# Side-chain replacements in a nanobody against a Cheoctovirus helix-turn-helix protein

The target is a helix-turn-helix DNA binding domain protein from Cheoctovirus, or possibly one domain of it: MSNPTKANAEAIYRATNRAVDYLMRAQGELRCALALAENDYEYNDEKIRDLYGSVRLVASVANLEAGTWRGRSRNRKDEAEALTGE

The starting binder is a nanobody (VHH): DVQLVESGGGLVQAGGSLRLSCAASGFTISSHIMYWGRQAPGKGREWVSGIEDDTGATAYASSVKGRFTISRDNAKNTLYLQMNNLKPEDTALYYCARIVEDGGVYNTYWGQGTQVTVSS

Residues are numbered sequentially along each chain, without an antibody numbering scheme. Every structure and binding effect described here is a computational prediction, not a measurement.

The site is helical. Its basic part, R31, R49 and R56, pairs with the binder's acidic E52, D53 and D54 in CDR2 and E101 in CDR3. Its uncharged patch of L57, S60, V61 and L64 meets binder Y35, W47 and A59, while binder Y106 reaches from target M24 to N63.

Each mutant is built from, and compared with, the incumbent: the best design so far.

## G50→M, Y106→S, Y109→N

Carrying these replacements, the binder is predicted to be greatly impaired in binding relative to the starting design. No reliable pose emerges. Binder Y106 ordinarily lies against target M24, Q27, A59, S60 and N63, a surface serine is too small to cover. That loss is a plausible cause, though the accompanying replacements may contribute.

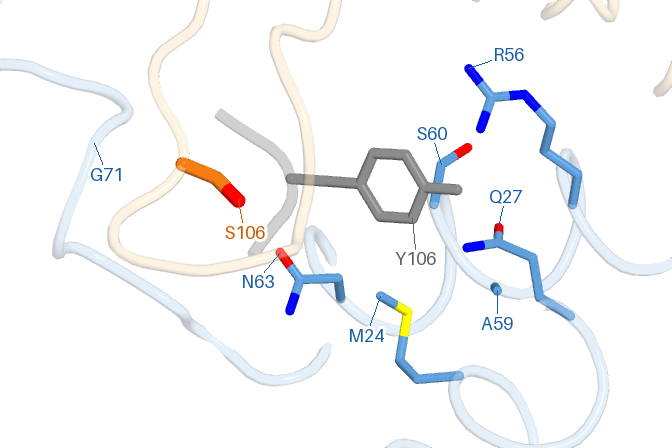
Y106→S overlaid on the incumbent's pose, with the old side chain gray, the new one orange, and target residues including M24, Q27 and N63 blue. Throughout, dashed lines are the polar contacts of just the one model drawn; some don't hold up in repeat predictions, and the text doesn't count them.

## I33→M, E101→K, Y106→Q

With these replacements, the binder ends up with worse predicted binding. Its placement is uncertain. Lysine puts a positive charge where binder E101 pairs with target R31 and R56, and glutamine removes the ring at 106. Either could hurt, as could altering binder I33 beside target R56.

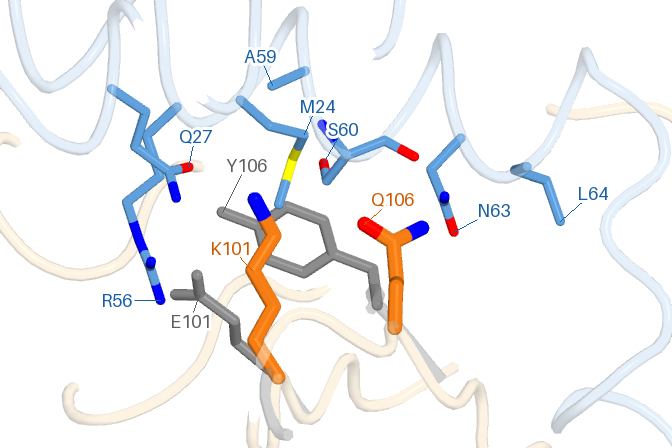
Y106→Q and E101→K overlaid on the incumbent's pose, near target M24, Q27 and R56.

## Y35→D, I51→Y, I99→L

This mutant is modelled as a far weaker binder than the incumbent. It has no dependable pose. Binder Y35, in CDR1, normally hydrogen-bonds to target S60 and the backbone of S60 and V61, and rests against L64. A short, charged aspartate probably suits this largely nonpolar patch poorly, although its effect is not isolated.

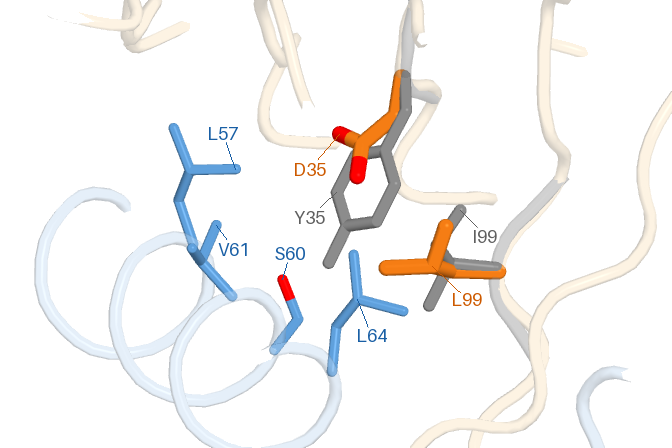
Y35→D and I99→L overlaid on the incumbent's pose, near target S60, V61 and L64.

## E52→D, I99→V

What this pair produces is essentially unaltered predicted binding, so the incumbent stays. Binder D52 keeps the salt bridge to target R56 but loses glutamate's packing, and binder E101 and Y106 lose their polar links to R56. Neither residue at 99 makes steady contact. Charge seems to matter more than length at 52.

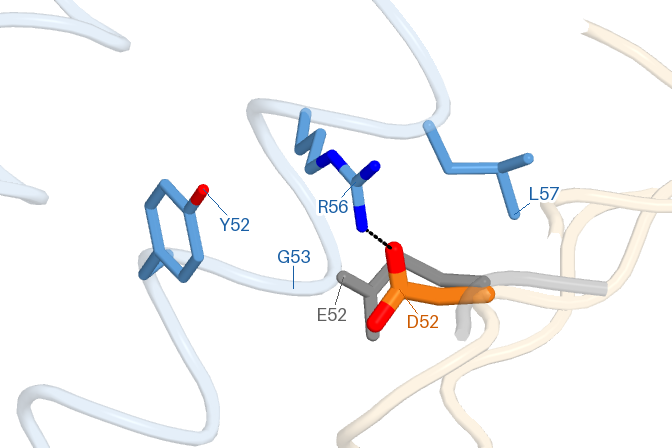
E52→D beside target G53, R56 and L57.

## T58→G, G104→P, Y109→R

Carrying these replacements, the binder is severely impaired in computed binding. The old contacts do not explain this, since the replaced residues at most graze the target, and the mutant cannot be placed reliably. Adding a glycine and exchanging another for proline may disturb the loop shapes.

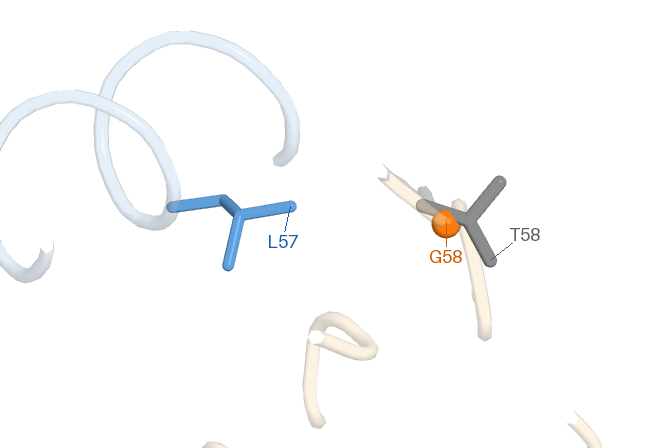
T58→G overlaid on the incumbent's pose, beside target L57.

## Y35→H, G50→F

As for Y35→H with G50→F, the binder is predicted to bind far worse. Its pose is unresolved. Histidine may fall short of tyrosine's reach toward target S60 and V61, while phenylalanine may crowd the space where binder G50 approaches target L57.

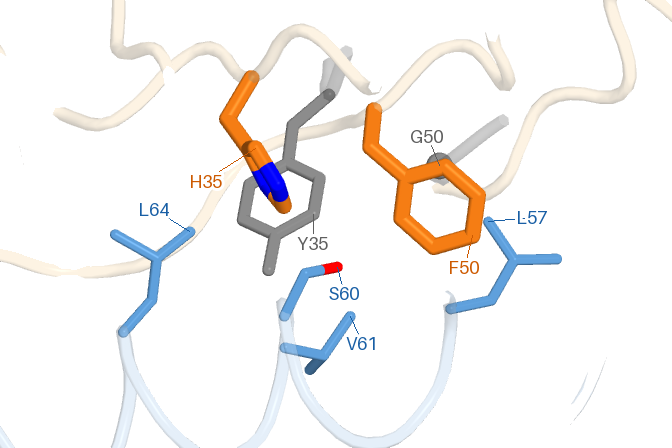
Y35→H and G50→F with target L57, S60, V61 and L64.

## I33→L, D54→G

This mutant is expected to be a weaker binder than the incumbent. The replacements reshape the side chain resting on target R56 and remove the acid paired with target R49. Without a trustworthy new pose, the contacts cannot tell us which matters.

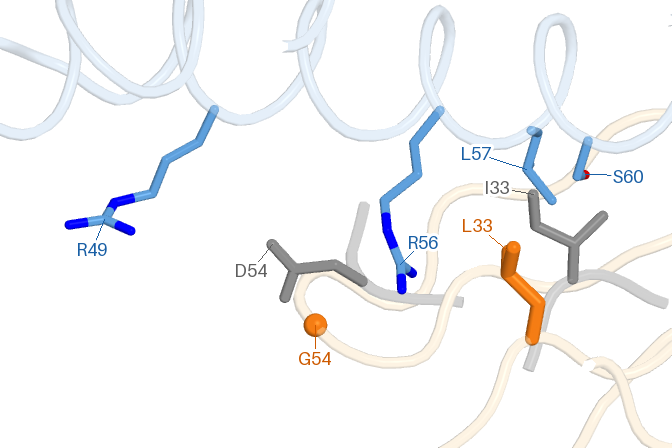
I33→L and D54→G with target R49, R56 and L57.

## V105→R, Y106→F

What these CDR3 replacements produce is much tighter predicted binding, and the mutant becomes the incumbent. Binder V105 only brushes the target, whereas R105 forms a salt bridge with target D21, hydrogen-bonds to N17 and lies against V20. Arginine's length and charge appear to extend the interface.

Binder F106 gives up tyrosine's hydrogen bonds to target Q27 and R56, but its ring sits against M24, R56, A59, S60 and N63, and its backbone hydrogen-bonds to N63. Binder E101 also gains contact with target M24. The hydroxyl looks dispensable, though the credit belongs to the pair.

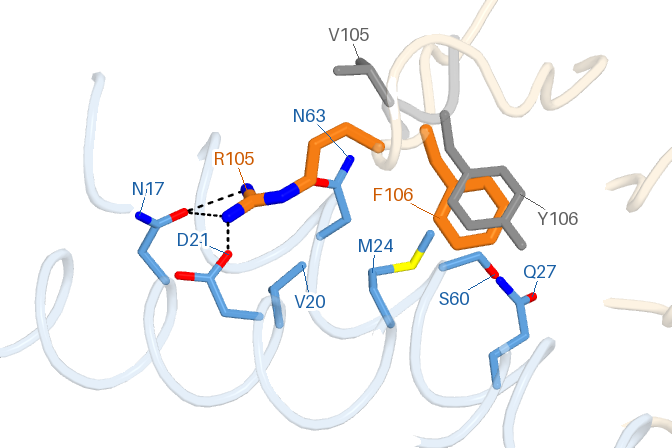
V105→R and Y106→F with target N17, V20, D21, M24 and N63.

## T55→S, A57→V, I99→V

Carrying these replacements, the binder is improved in predicted binding, and all three pass into the new incumbent. Binder V57 settles against target D50, G53 and S54, which alanine hardly reaches. Binder S55 keeps target R49 but releases G53, binder E52 leaves target L57, and position 99 remains peripheral. Better filling by valine at 57 is a reasonable, unisolated explanation.

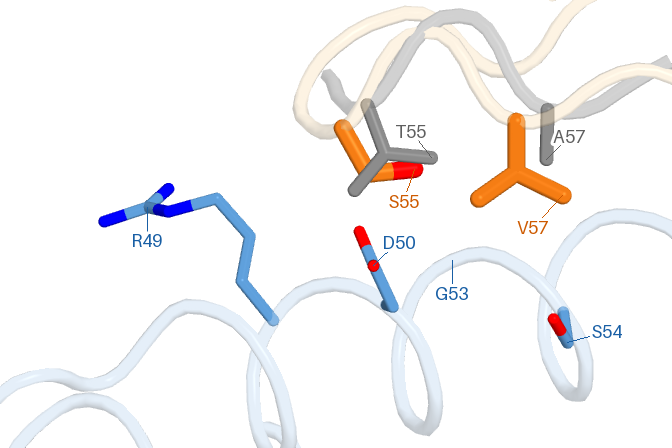
A57→V and T55→S with target R49, D50, G53 and S54.

## I51→Q, E101→D, R105→A

With these replacements, the binder ends up binding worse in the model. The shorter binder D101 still pairs with target R56 but loses M24, Q27 and R31. Binder A105 abandons target N17, V20 and D21, while position 51 stays marginal. Reach probably matters at both CDR3 positions.

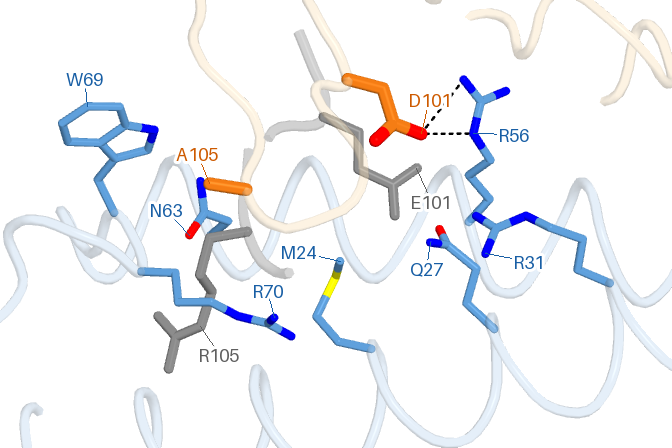
E101→D and R105→A with target M24, Q27, R31 and R56.

## S55→Q, E101→W

Set against the incumbent, this mutant is predicted to be much the weaker binder. Binder Q55 still touches target R49. Binder W101 retains target M24 but loses the hydrogen bond to Q27 and the salt bridges to R31 and R56, and binder E52 also loses its bridge. Nonpolar bulk seems a poor substitute for charge here.

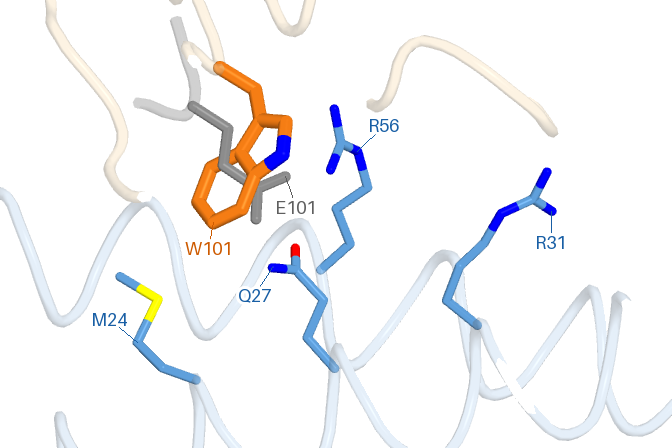
E101→W among target M24, Q27, R31 and R56.

## I33→N, S55→V, E101→W

What this set produces is far weaker computed binding. No convincing pose is found. Tryptophan again removes the acid facing target R31 and R56, and asparagine makes the binder's contact at 33 polar. Both may contribute.

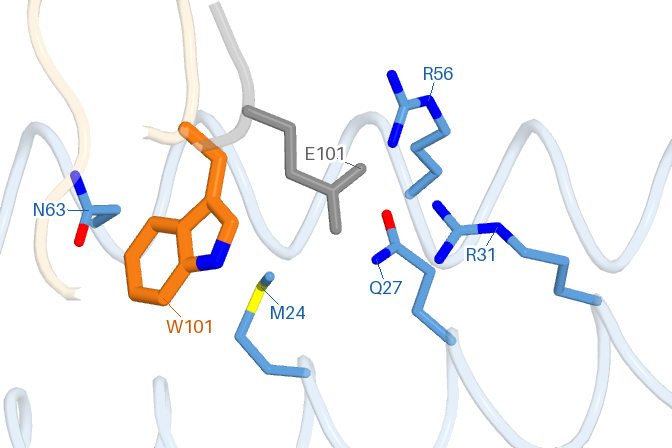
E101→W overlaid on the incumbent's pose, near target Q27, R31 and R56.

## E52→D, D53→G, D54→G

Carrying these CDR2 replacements, the binder is about unchanged in predicted binding, and they are not kept. The glycines forfeit salt bridges to target R56 and R49, while binder D52 maintains its bridge to R56 and binder I33 gains target L57. The acids at 53 and 54 appear expendable in this setting: a modelled salt bridge need not contribute much.

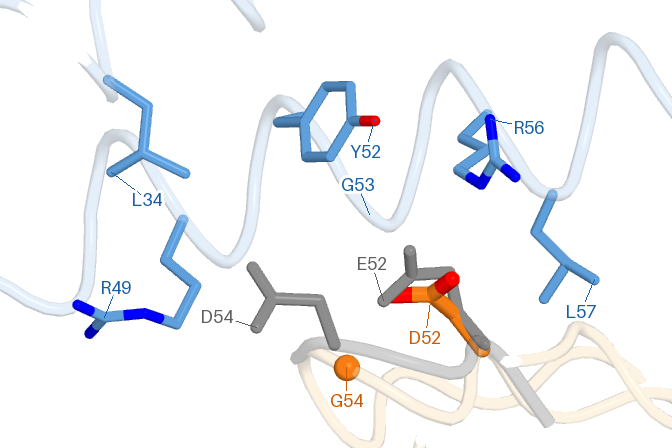
E52→D and D54→G with target R49, G53 and R56.

## E52→R, D54→A, T58→I

As for this combination, predicted binding ends up far worse. Binder R52 still touches target G53 but cannot pair with R56, binder A54 loses target R49, and position 58 stays marginal. Since the previous mutant tolerates losing the acid at 54, charge reversal beside target R56 is the likelier cause.

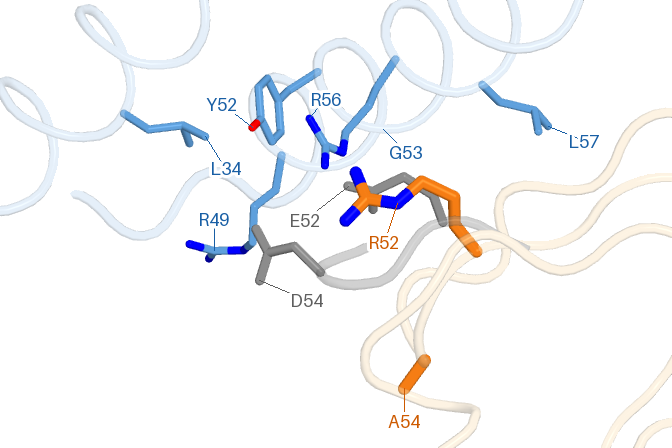
E52→R and D54→A with target R49, G53 and R56.

## Y35→E, R105→L

This mutant is computed to be a far weaker binder than the incumbent. It lacks a credible pose. Glutamate brings charge to the ring's place beside target V61 and L64, and leucine cannot reproduce arginine's polar bonds to target N17 and D21. Separate parts of the interface probably suffer together.

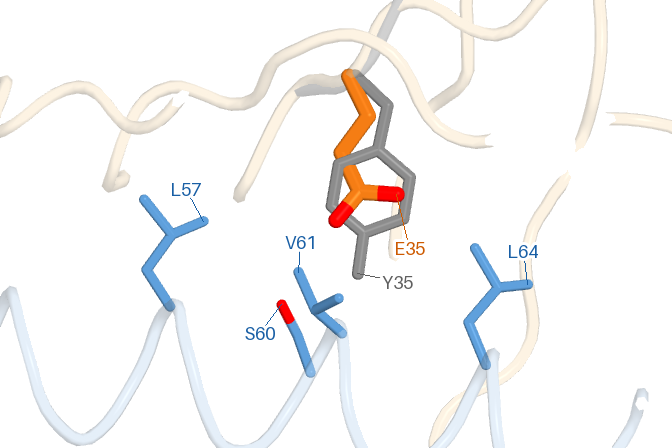
Y35→E overlaid on the incumbent's pose, near target S60, V61 and L64.

## Y35→H, V57→L, V99→H

These replacements produce much weaker predicted binding. Binder H35 still reaches target S60 and L64 but loses the hydrogen bonds to the target backbone. The binder's new leucine at 57 loses target D50. Binder H99 gains contacts with target S60 and L64, apparently without making up for the losses.

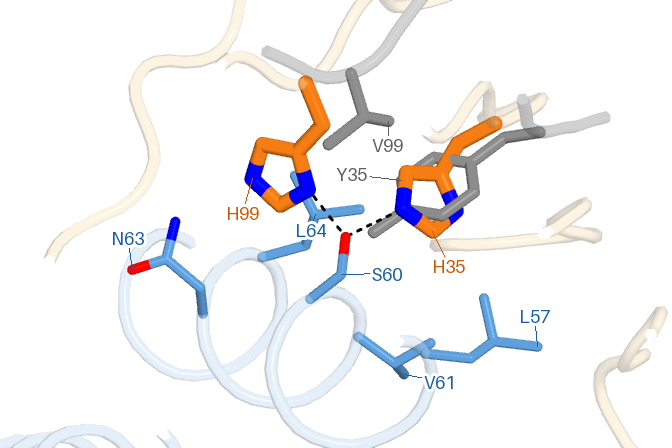
Y35→H and V99→H with target S60, V61 and L64.

## S55→H, G104→K, F106→G

Carrying these replacements, the binder is greatly impaired in modelled binding. Binder G106 keeps its backbone hydrogen bond to target N63, but all the ring's packing disappears. Binder H55 adds a hydrogen bond to target D50, and binder K104 scarcely meets target M24. The missing ring plausibly outweighs the polar gain.

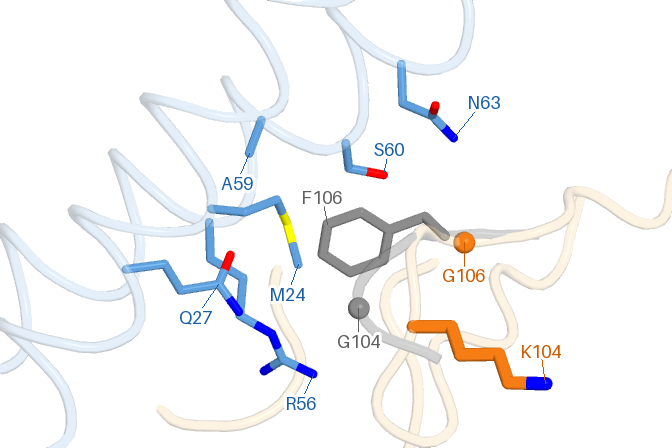
F106→G and G104→K with target M24, R56, S60 and N63.

## Y35→I, D54→G, V57→K

With these replacements, the binder is expected to bind worse than the incumbent. Binder I35 only skims target S60, binder G54 loses target R49, and binder K57 loses target D50 despite their opposite charges. Losing tyrosine's hydrogen bonds and packing is a likely contributor.

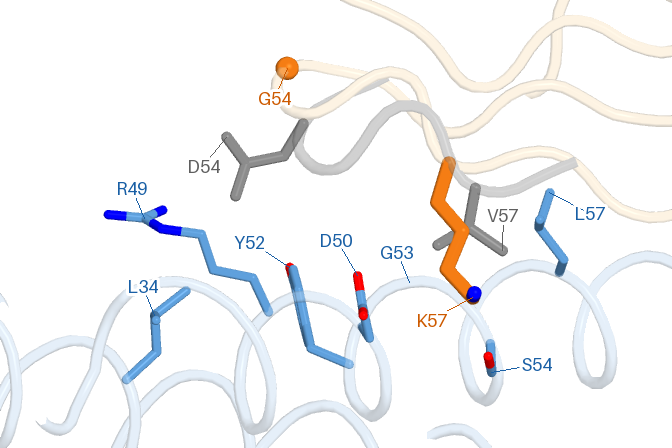
V57→K and D54→G with target R49, D50, G53 and S54.

## The final design

The best design overall carries T55→S, A57→V, I99→V, V105→R and Y106→F: DVQLVESGGGLVQAGGSLRLSCAASGFTISSHIMYWGRQAPGKGREWVSGIEDDSGVTAYASSVKGRFTISRDNAKNTLYLQMNNLKPEDTALYYCARVVEDGGRFNTYWGQGTQVTVSS

It is predicted to bind far better than the starting nanobody, with moderate confidence in the modelled interface.

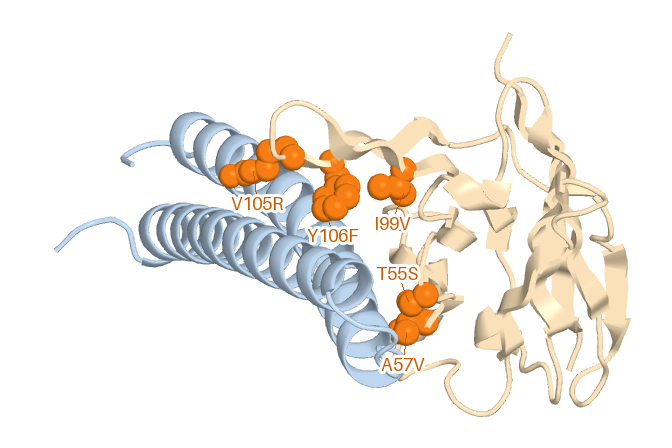
The final complex, with the target pale blue, the binder pale orange and side chains that differ from the start as orange spheres.

## What this target wants from a binder

The predictions favor aromatic rings at binder positions 35 and 106. Tyrosine at 35 combines packing on target V61 and L64 with hydrogen bonds to the backbone, while phenylalanine suffices at 106, between target M24 and N63.

They also favor acids facing target R56: glutamate or aspartate at binder 52, and preferably glutamate at 101, where it reaches target R31 as well. Arginine at binder 105 complements target D21, and a compact valine at binder 57 fits against target D50, G53 and S54. The binder's acids at 53 and 54 look less important.

Because the replacements come in groups, these assignments remain inferences. The predictions argue against positive charge at binder 52 or 101, tryptophan at 101, replacing Y35 or R105, and removing the ring at 106. More tentatively, they favor leaving binder I33 and G50 alone.